Client: I have a target and a 66-residue minibinder made against it. The target is a TRASH domain-containing protein from Acidilobus, perhaps only one domain of it. Target sequence: MAAGELHRCMVCGRPFHEGQGIIIRRGELLLEFHSAKCAAKFLRLLMERPEASCVEGPIKQISKELRDSLEKRRQGSSKVIA
Starting binder sequence: REELIRELKSIIERLRRGEGSARELAREFVDIAERLLEEVGEFDPELMRLMSDFMTLLIEVMSNNN

The predicted pose of the binder on its target:
């Protein structure tokens, strides 16, 4: 079995194989984008947030907001593939 | 659009050197990246690599900024 599992873009929800997109990992932070367009959208959202002593909080908050939005659009598939 | 790619690389280097505000560099980077997206598409390997490099460095810099 391949070492990579399917990742899901945190912005648009599209699946991608681990090597086909952008994955950024920093401690507890995990950013997953299937394309440069979605990564740019995330970065712009990040820059629109108020300044903080570090960016971990805003990143986690944005990630949750995007995940919630994607789940609303995918209610027909309530199952998350791990 | 090699010109846009060179600008993105320059912004990455400026962030590495600590030149200017990281938030302003990120805004500049996004503006140029969006223009490049219109020219080469969202799956261009070099654009994806540059985006990954910049975001990785930006998060590291802003996470360690005292």
What does the site on the target look like?

Consultant: It is mixed. Target helices supply a greasy surface that includes Ala36, Ala39, Ala40, Leu43 and Met47, and strands add Ile22, Ile24 and Phe33. Around this sit charged residues such as Arg26, Arg44 and Glu51, and loop residues such as Gln20 and Gly21. The binder covers it mainly with its helices 2 and 3. All structures and effects here are computed from models and interface scores; no experiment has tested them. A variant replaces the parent sequence only if it is predicted to bind better.

Client: The first variant carries the mutations E2M, V30L, D44E and S52K. The binder's Val30, on helix 2, packs against target Leu43 and Arg44, and Ser52, on helix 3, against Ile22. Glu2 and Asp44 have no steady contact. Does this set sacrifice binding strength?

Consultant: No, predicted strength improves, and this variant becomes the parent sequence. Leu30 keeps Leu43 and Arg44 and adds Ala40, while Lys52 still rests on Ile22. Positions 2 and 44 stay off the target. A larger greasy side chain at position 30 may help, but four mutations arrive together and none can be credited alone.

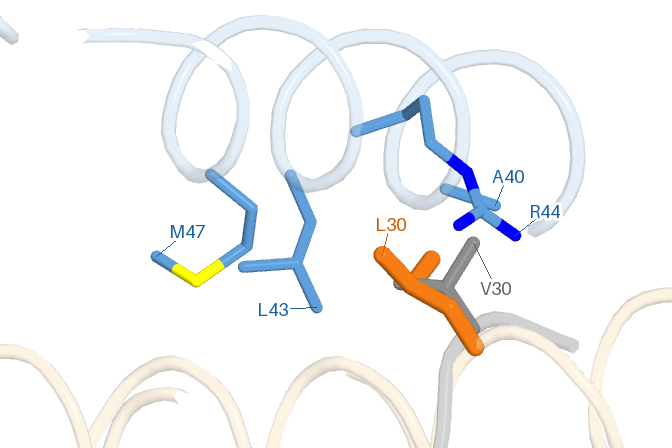
V30L in close-up, with the old side chain gray, the new one orange and target residues Ala40, Leu43, Arg44 and Met47 blue. These views use one predicted model apiece and draw its polar contacts as dashes; a bond that most other predictions lack is treated as absent in the text.

Client: Next, E34N, E42Q and E60N. Glu34 forms a salt bridge with target Arg44. Glu42, in the loop between helices 2 and 3, hydrogen-bonds to Ser35, packs on Ser35 and Lys37, and pairs backbone to backbone with Ala36. Glu60 only grazes Arg26. What consequence do these mutations have for binding?

Consultant: Practically none; predicted binding is unchanged, and the parent sequence stays. Gln42 keeps every contact of Glu42. Asn34 merely brushes Ala40, and the binder's Asp31 also loses its salt bridge with Arg44. Asn60 gains a hydrogen bond to Arg26, which may offset part of that lost charge pairing.

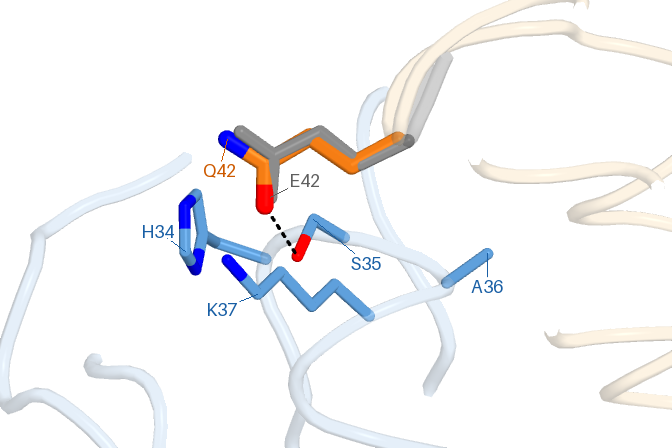
E42Q in close-up, with target residues His34, Ser35, Ala36 and Lys37.

Client: Then A26R, L30A, E34K and E42K. Ala26 packs on target Met47; Leu30, Glu34 and Glu42 have the contacts already described. Will the target be bound less tightly?

Consultant: Yes, far less tightly, by prediction. The model finds no reliable placement for this variant, so no new contacts can be read. One likely factor is charge: Lys34 puts a positive side chain where Glu34 paired with the positive Arg44. The four mutations cannot be separated, though.

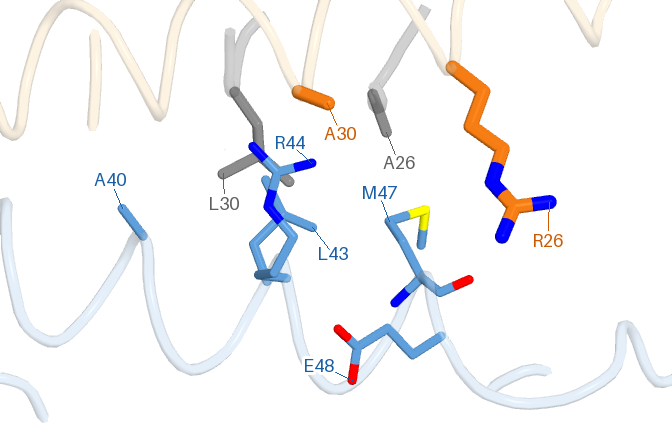
A26R and L30A laid onto the earlier design's pose, near target residues Ala40, Leu43, Arg44, Met47 and Glu48.

Client: What about A26V, F43L, E60Q and S63G? Phe43, in the loop, packs on target His34 and Ser35. Ser63, near the end of helix 3, grazes Arg26, Val55 and Glu56. Does this variant sacrifice binding strength?

Consultant: No, strength is predicted to be about the same, and the parent sequence stays. Val26 keeps Met47 and adds target Leu43, and the binder's new Leu43 still covers His34 and Ser35. Gln60 and Gly63 make only glancing contacts. Asp31 loses its salt bridge with Arg44. Exchanging one greasy side chain for another probably explains why positions 26 and 43 keep their contacts.

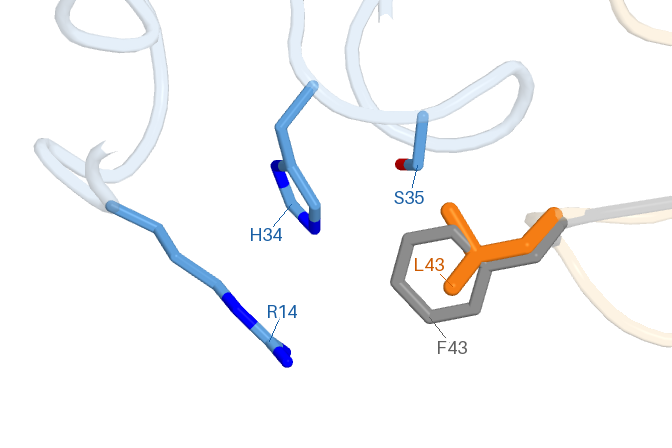
F43L in close-up, with target residues Arg14, His34 and Ser35.

Client: The next variant combines M2E and L30V, which undo two earlier mutations, with E42D and M48R. Met48, on helix 3, packs on target Gly21, Ile22, Ser35 and Ala36. What consequence does this have for binding?

Consultant: Binding is predicted to become weaker. Val30 loses Ala40, and Asp42 keeps only its packing on Ser35. Phe43 lets go of His34 and Ser35. Arg48, by contrast, hydrogen-bonds to the backbone of Gln20 and packs on Gln20, Gly21 and Ile22. The shorter side chains at 30 and 42 may reach too little of the target, but this variant alone cannot say which mutation is at fault.

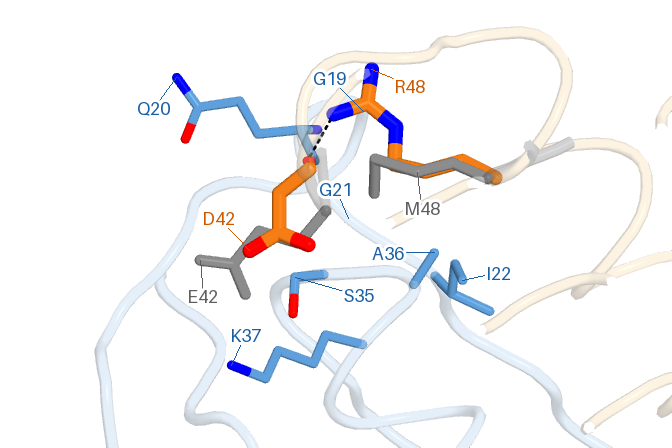
M48R and E42D in close-up, with target residues Gly19 to Ile22 and Ser35 to Lys37.

Client: Now R23L, F43L, M48Y and M55S. Arg23, on helix 2, hydrogen-bonds to the backbone of target Met47 and Arg49 and forms a salt bridge with Glu51. Met55, on helix 3, packs on Phe33, Ala39 and Leu43. Will the target be bound less tightly?

Consultant: Yes, much less tightly in the prediction. Leu23 retains only packing on Met47, and the binder's Leu43 has no steady contact. Tyr48 holds Ser35 and Ala36 but misses Gly21 and Ile22, and Ser55 just grazes Ile24 and Leu43. Glu42 also loses its bonds to Ser35 and Ala36. A small, polar serine probably fills the greasy pocket poorly, though it is one change among four.

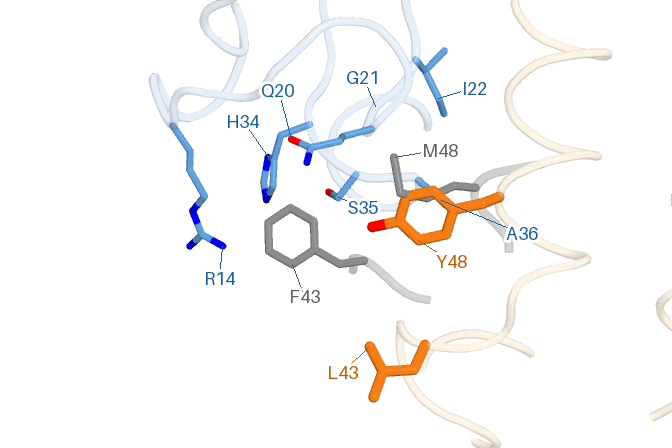
M48Y and F43L in close-up, with target residues Arg14, Gln20, Gly21, Ile22, His34, Ser35 and Ala36.

Client: Consider D31E, E42W, M51N and N65L. Asp31 pairs with target Arg44. Met51, on helix 3, packs on Ile22, Ala39 and Ala40, and Asn65 hydrogen-bonds to the backbone of Ser53. Does the variant sacrifice binding strength?

Consultant: Yes, a large part of it is predicted to go. The modelled complex is too uncertain to show what the new residues touch. Polar Asn51 among greasy target residues is a plausible contributor, but the mutations are not tested apart.

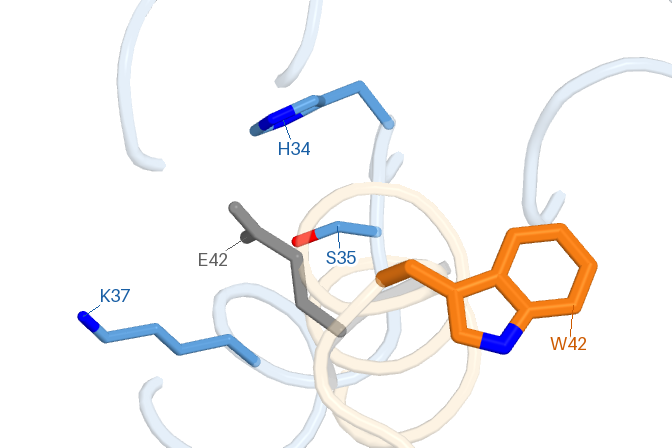
E42W laid onto the earlier design's pose, near target residues His34, Ser35 and Lys37.

Client: And R23A, L37N, F54W and I59F? Leu37 packs on target Ala36 and Lys37, Phe54 on Leu43, and the binder's Ile59 on Arg26 and the target's own Ile59. What consequence follows for binding?

Consultant: Predicted binding becomes far weaker. Asn37 and Trp54 keep their predecessors' contacts, and Phe59 shifts to Ile24 and Leu31. Ala23 merely skims Met47, Ala52 and Ser53. The clearest loss is Arg23's charge and hydrogen bonds, which may account for much of the drop.

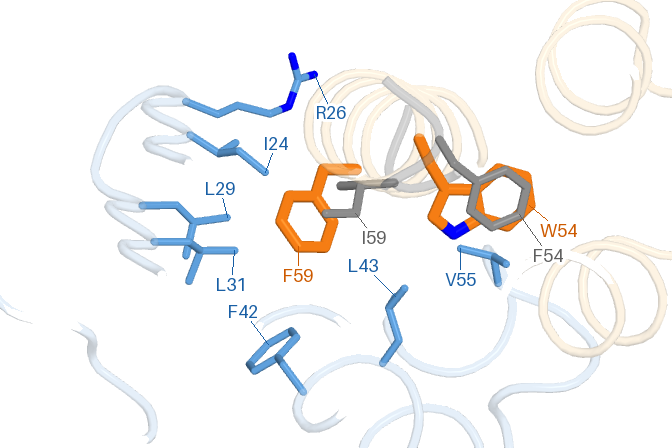
I59F and F54W in close-up, with target residues Ile24, Arg26, Leu29, Leu31, Phe42, Leu43 and Val55.

Client: Next come F43Y, K52L and N64F. Phe43 and Lys52 have their known contacts, and Asn64 hydrogen-bonds to target Arg26. Will the target be bound less tightly?

Consultant: No, about equally tightly, according to the prediction, so the parent sequence stays. Tyr43 keeps His34 and Ser35 and adds hydrogen bonds to Arg14 and His34. Leu52 reaches Ile24 as well as Ile22. Phe64 packs on Arg26 but gives up the hydrogen bond. Gains and losses may simply balance.

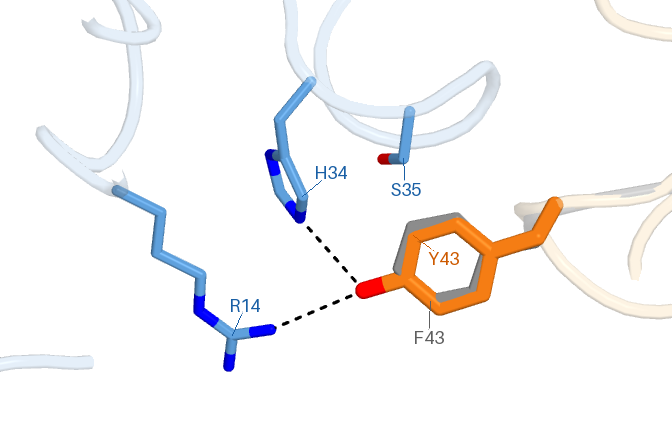
F43Y in close-up, with target residues Arg14, His34 and Ser35.

Client: Then A26N, D31E, E42Y and M51W, all at positions whose contacts we have covered. Does this set sacrifice binding strength?

Consultant: Yes, and heavily, by prediction. No dependable pose emerges, so the new contacts stay unknown. Trp51 may be too bulky for the space Met51 occupies beside Ala39 and Ala40, but its three companions could matter too.

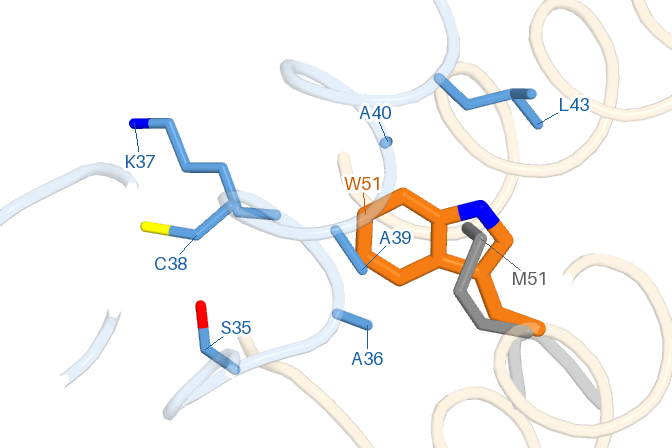
M51W laid onto the earlier design's pose, near target residues Ser35 to Ala40 and Leu43.

Client: What consequence do A26P, E42K and M55R have? The old residues touch Met47, the Ser35 to Lys37 stretch, and the pocket of Phe33, Ala39 and Leu43.

Consultant: Binding is predicted to become far weaker, again without a trustworthy pose to inspect. Arg55 would bring a charge into a greasy pocket, a likely penalty, though not one isolated here.

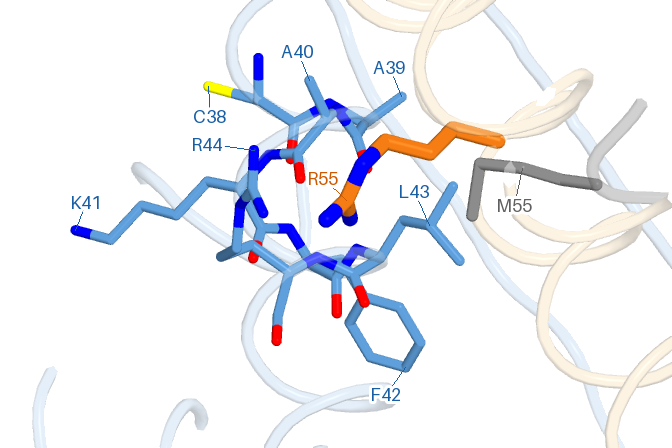
M55R laid onto the earlier design's pose, near target residues Cys38 to Arg44.

Client: Now L37A, T56V and S63D. Leu37 packs on Ala36 and Lys37, Thr56 on helix 3 brushes Ile24, and Ser63 grazes Arg26, Val55 and Glu56. Will the target be bound less tightly?

Consultant: No, the predicted strength is about equal, and the parent sequence stays. Ala37 hardly reaches Lys37, but Val56 packs on Ile24, and Asp63 packs on Val55 and forms a salt bridge with Arg26. That pairing of opposite charges may compensate for what Leu37 gave.

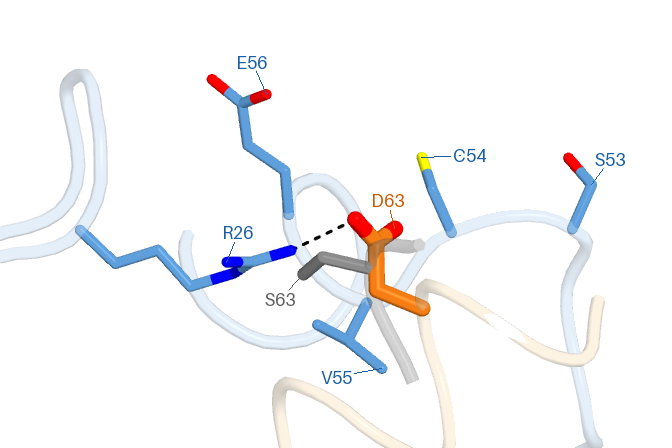
S63D in close-up, with target residues Arg26, Ser53, Cys54, Val55 and Glu56.

Client: Do L37I, E60K and N65S sacrifice binding strength? Leu37 and Asn65 have the contacts given before, and Glu60 only grazes Arg26.

Consultant: No, strength is predicted to be preserved, with no gain to carry forward. Ile37 keeps Ala36 and Lys37, as expected from a side chain of similar size and greasiness. Lys60 packs on Arg26 despite the like charge, and Ser65 retains the hydrogen bond to the backbone of Ser53.

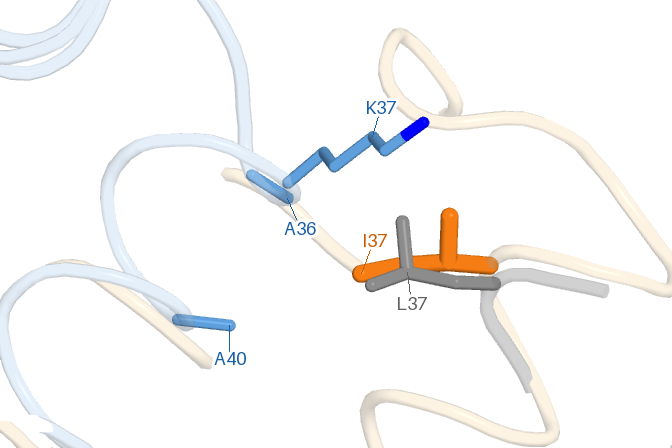
L37I in close-up, with target residues Ala36, Lys37 and Ala40.

Client: What consequence do E34A, F43I, M51R and T56I have? They replace the partner of Arg44, the loop residue on His34 and Ser35, the Met on Ile22, Ala39 and Ala40, and the Thr that brushes Ile24.

Consultant: Predicted binding becomes far weaker, and the model cannot place the binder with confidence. A charged Arg51 facing greasy residues is a reasonable suspect, but the set does not single it out.

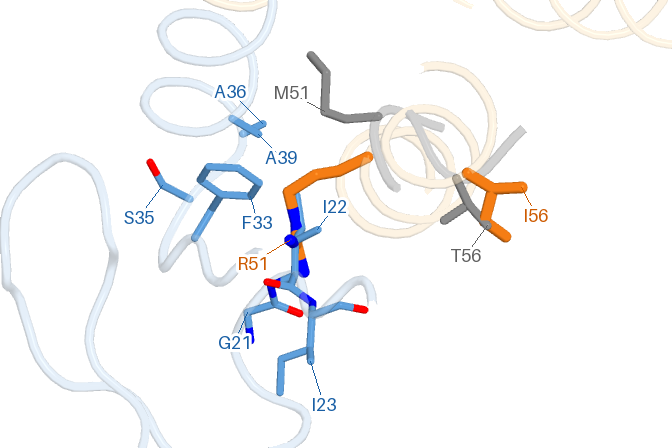
M51R and T56I laid onto the earlier design's pose, near target residues Gly21, Ile22, Ile23, Phe33, Ser35, Ala36 and Ala39.

Client: Next, L30E, M48F and T56I. Leu30 packs on Ala40, Leu43 and Arg44, and Met48 on Gly21, Ile22, Ser35 and Ala36. Will the target be bound less tightly?

Consultant: Yes, far less tightly, the prediction says, and the pose is too unsure to yield contacts. Glu30 would set a charge against Ala40 and Leu43, which probably hurts. How much M48F or T56I adds is unclear.

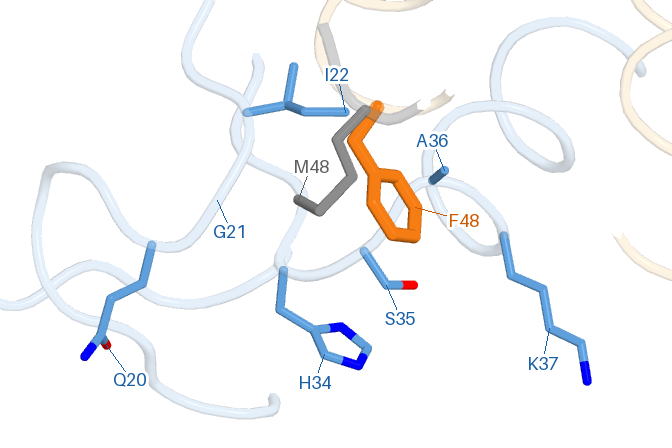
M48F laid onto the earlier design's pose, near target residues Gln20, Gly21, Ile22 and His34 to Lys37.

Client: And R1S, E7R and M48R? Arg1 and Glu7 have no steady contact with the target, and Met48 is as before. Does this variant sacrifice binding strength?

Consultant: No, predicted strength improves, and this variant becomes the parent sequence. Ser1 and Arg7 remain clear of the target. Arg48 gives up Ser35 and Ala36 but hydrogen-bonds to the backbone of Gln20 and packs on Gln20, Gly21 and Ile22. A long polar side chain seems to suit this loop edge. M48R also occurs in the weaker variant with M2E, L30V and E42D, so those companions look the likelier cause of that loss.

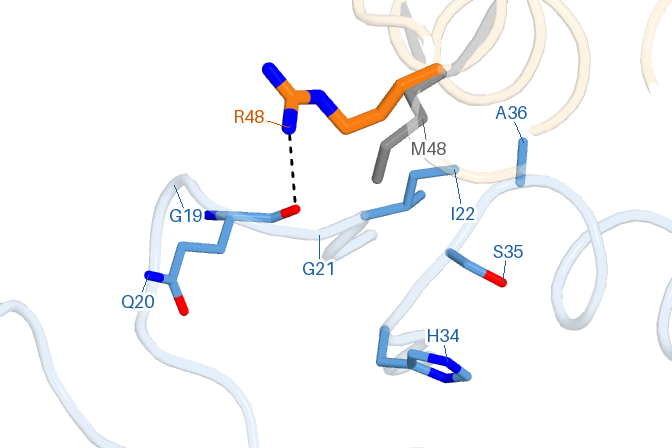
M48R in close-up, with target residues Gly19 to Ile22 and His34 to Ala36.

Client: Which sequence is best overall, then?

Consultant: This last one, predicted to bind far better than the starting design. It combines R1S, E2M, E7R, V30L, D44E, M48R and S52K. Final binder sequence: SMELIRRLKSIIERLRRGEGSARELAREFLDIAERLLEEVGEFEPELRRLMKDFMTLLIEVMSNNN

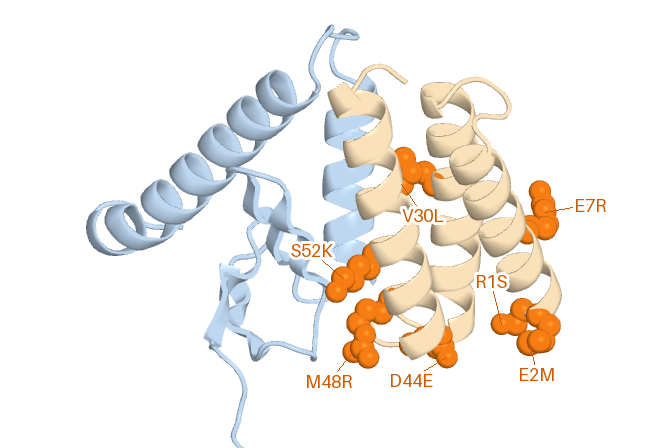
The whole final complex, with the target pale blue, the binder pale orange and the side chains that differ from the start shown as orange spheres.

Client: What does this target want from a binder?

Consultant: The predictions favor a greasy core on helices 2 and 3. Leu30, Met51 and Met55 cover Ile22, Ile24, Phe33, Ala39, Ala40 and Leu43. Every charged or polar replacement tried at these three positions falls in a far weaker variant, as does Trp51. Position 26 needs something small and greasy: Ala works and Val is tolerated, while Arg, Asn and Pro appear only in far weaker sets.

Around that core, charges should match. Arg23 suits Glu51 and the nearby backbone, and both variants that remove it fare far worse. Acids at 31 and 34 face Arg44, where Lys34 looks risky, though E34N is tolerated in its set. At position 48, Arg is favored beside Gln20 and Gly21, whereas Tyr and Phe occur only in far weaker variants.

Positions 37, 43, 52, 60 and 63 are more forgiving, each accepting at least one substitution without a clear change. At 42, Gln is tolerated, while Lys, Trp and Tyr are best avoided. Still, the final model shows no steady contact from Glu42 or Phe43, so that loop may matter less once Arg48 is in place. Because mutations were nearly always combined, these are leanings to test one at a time, not settled rules.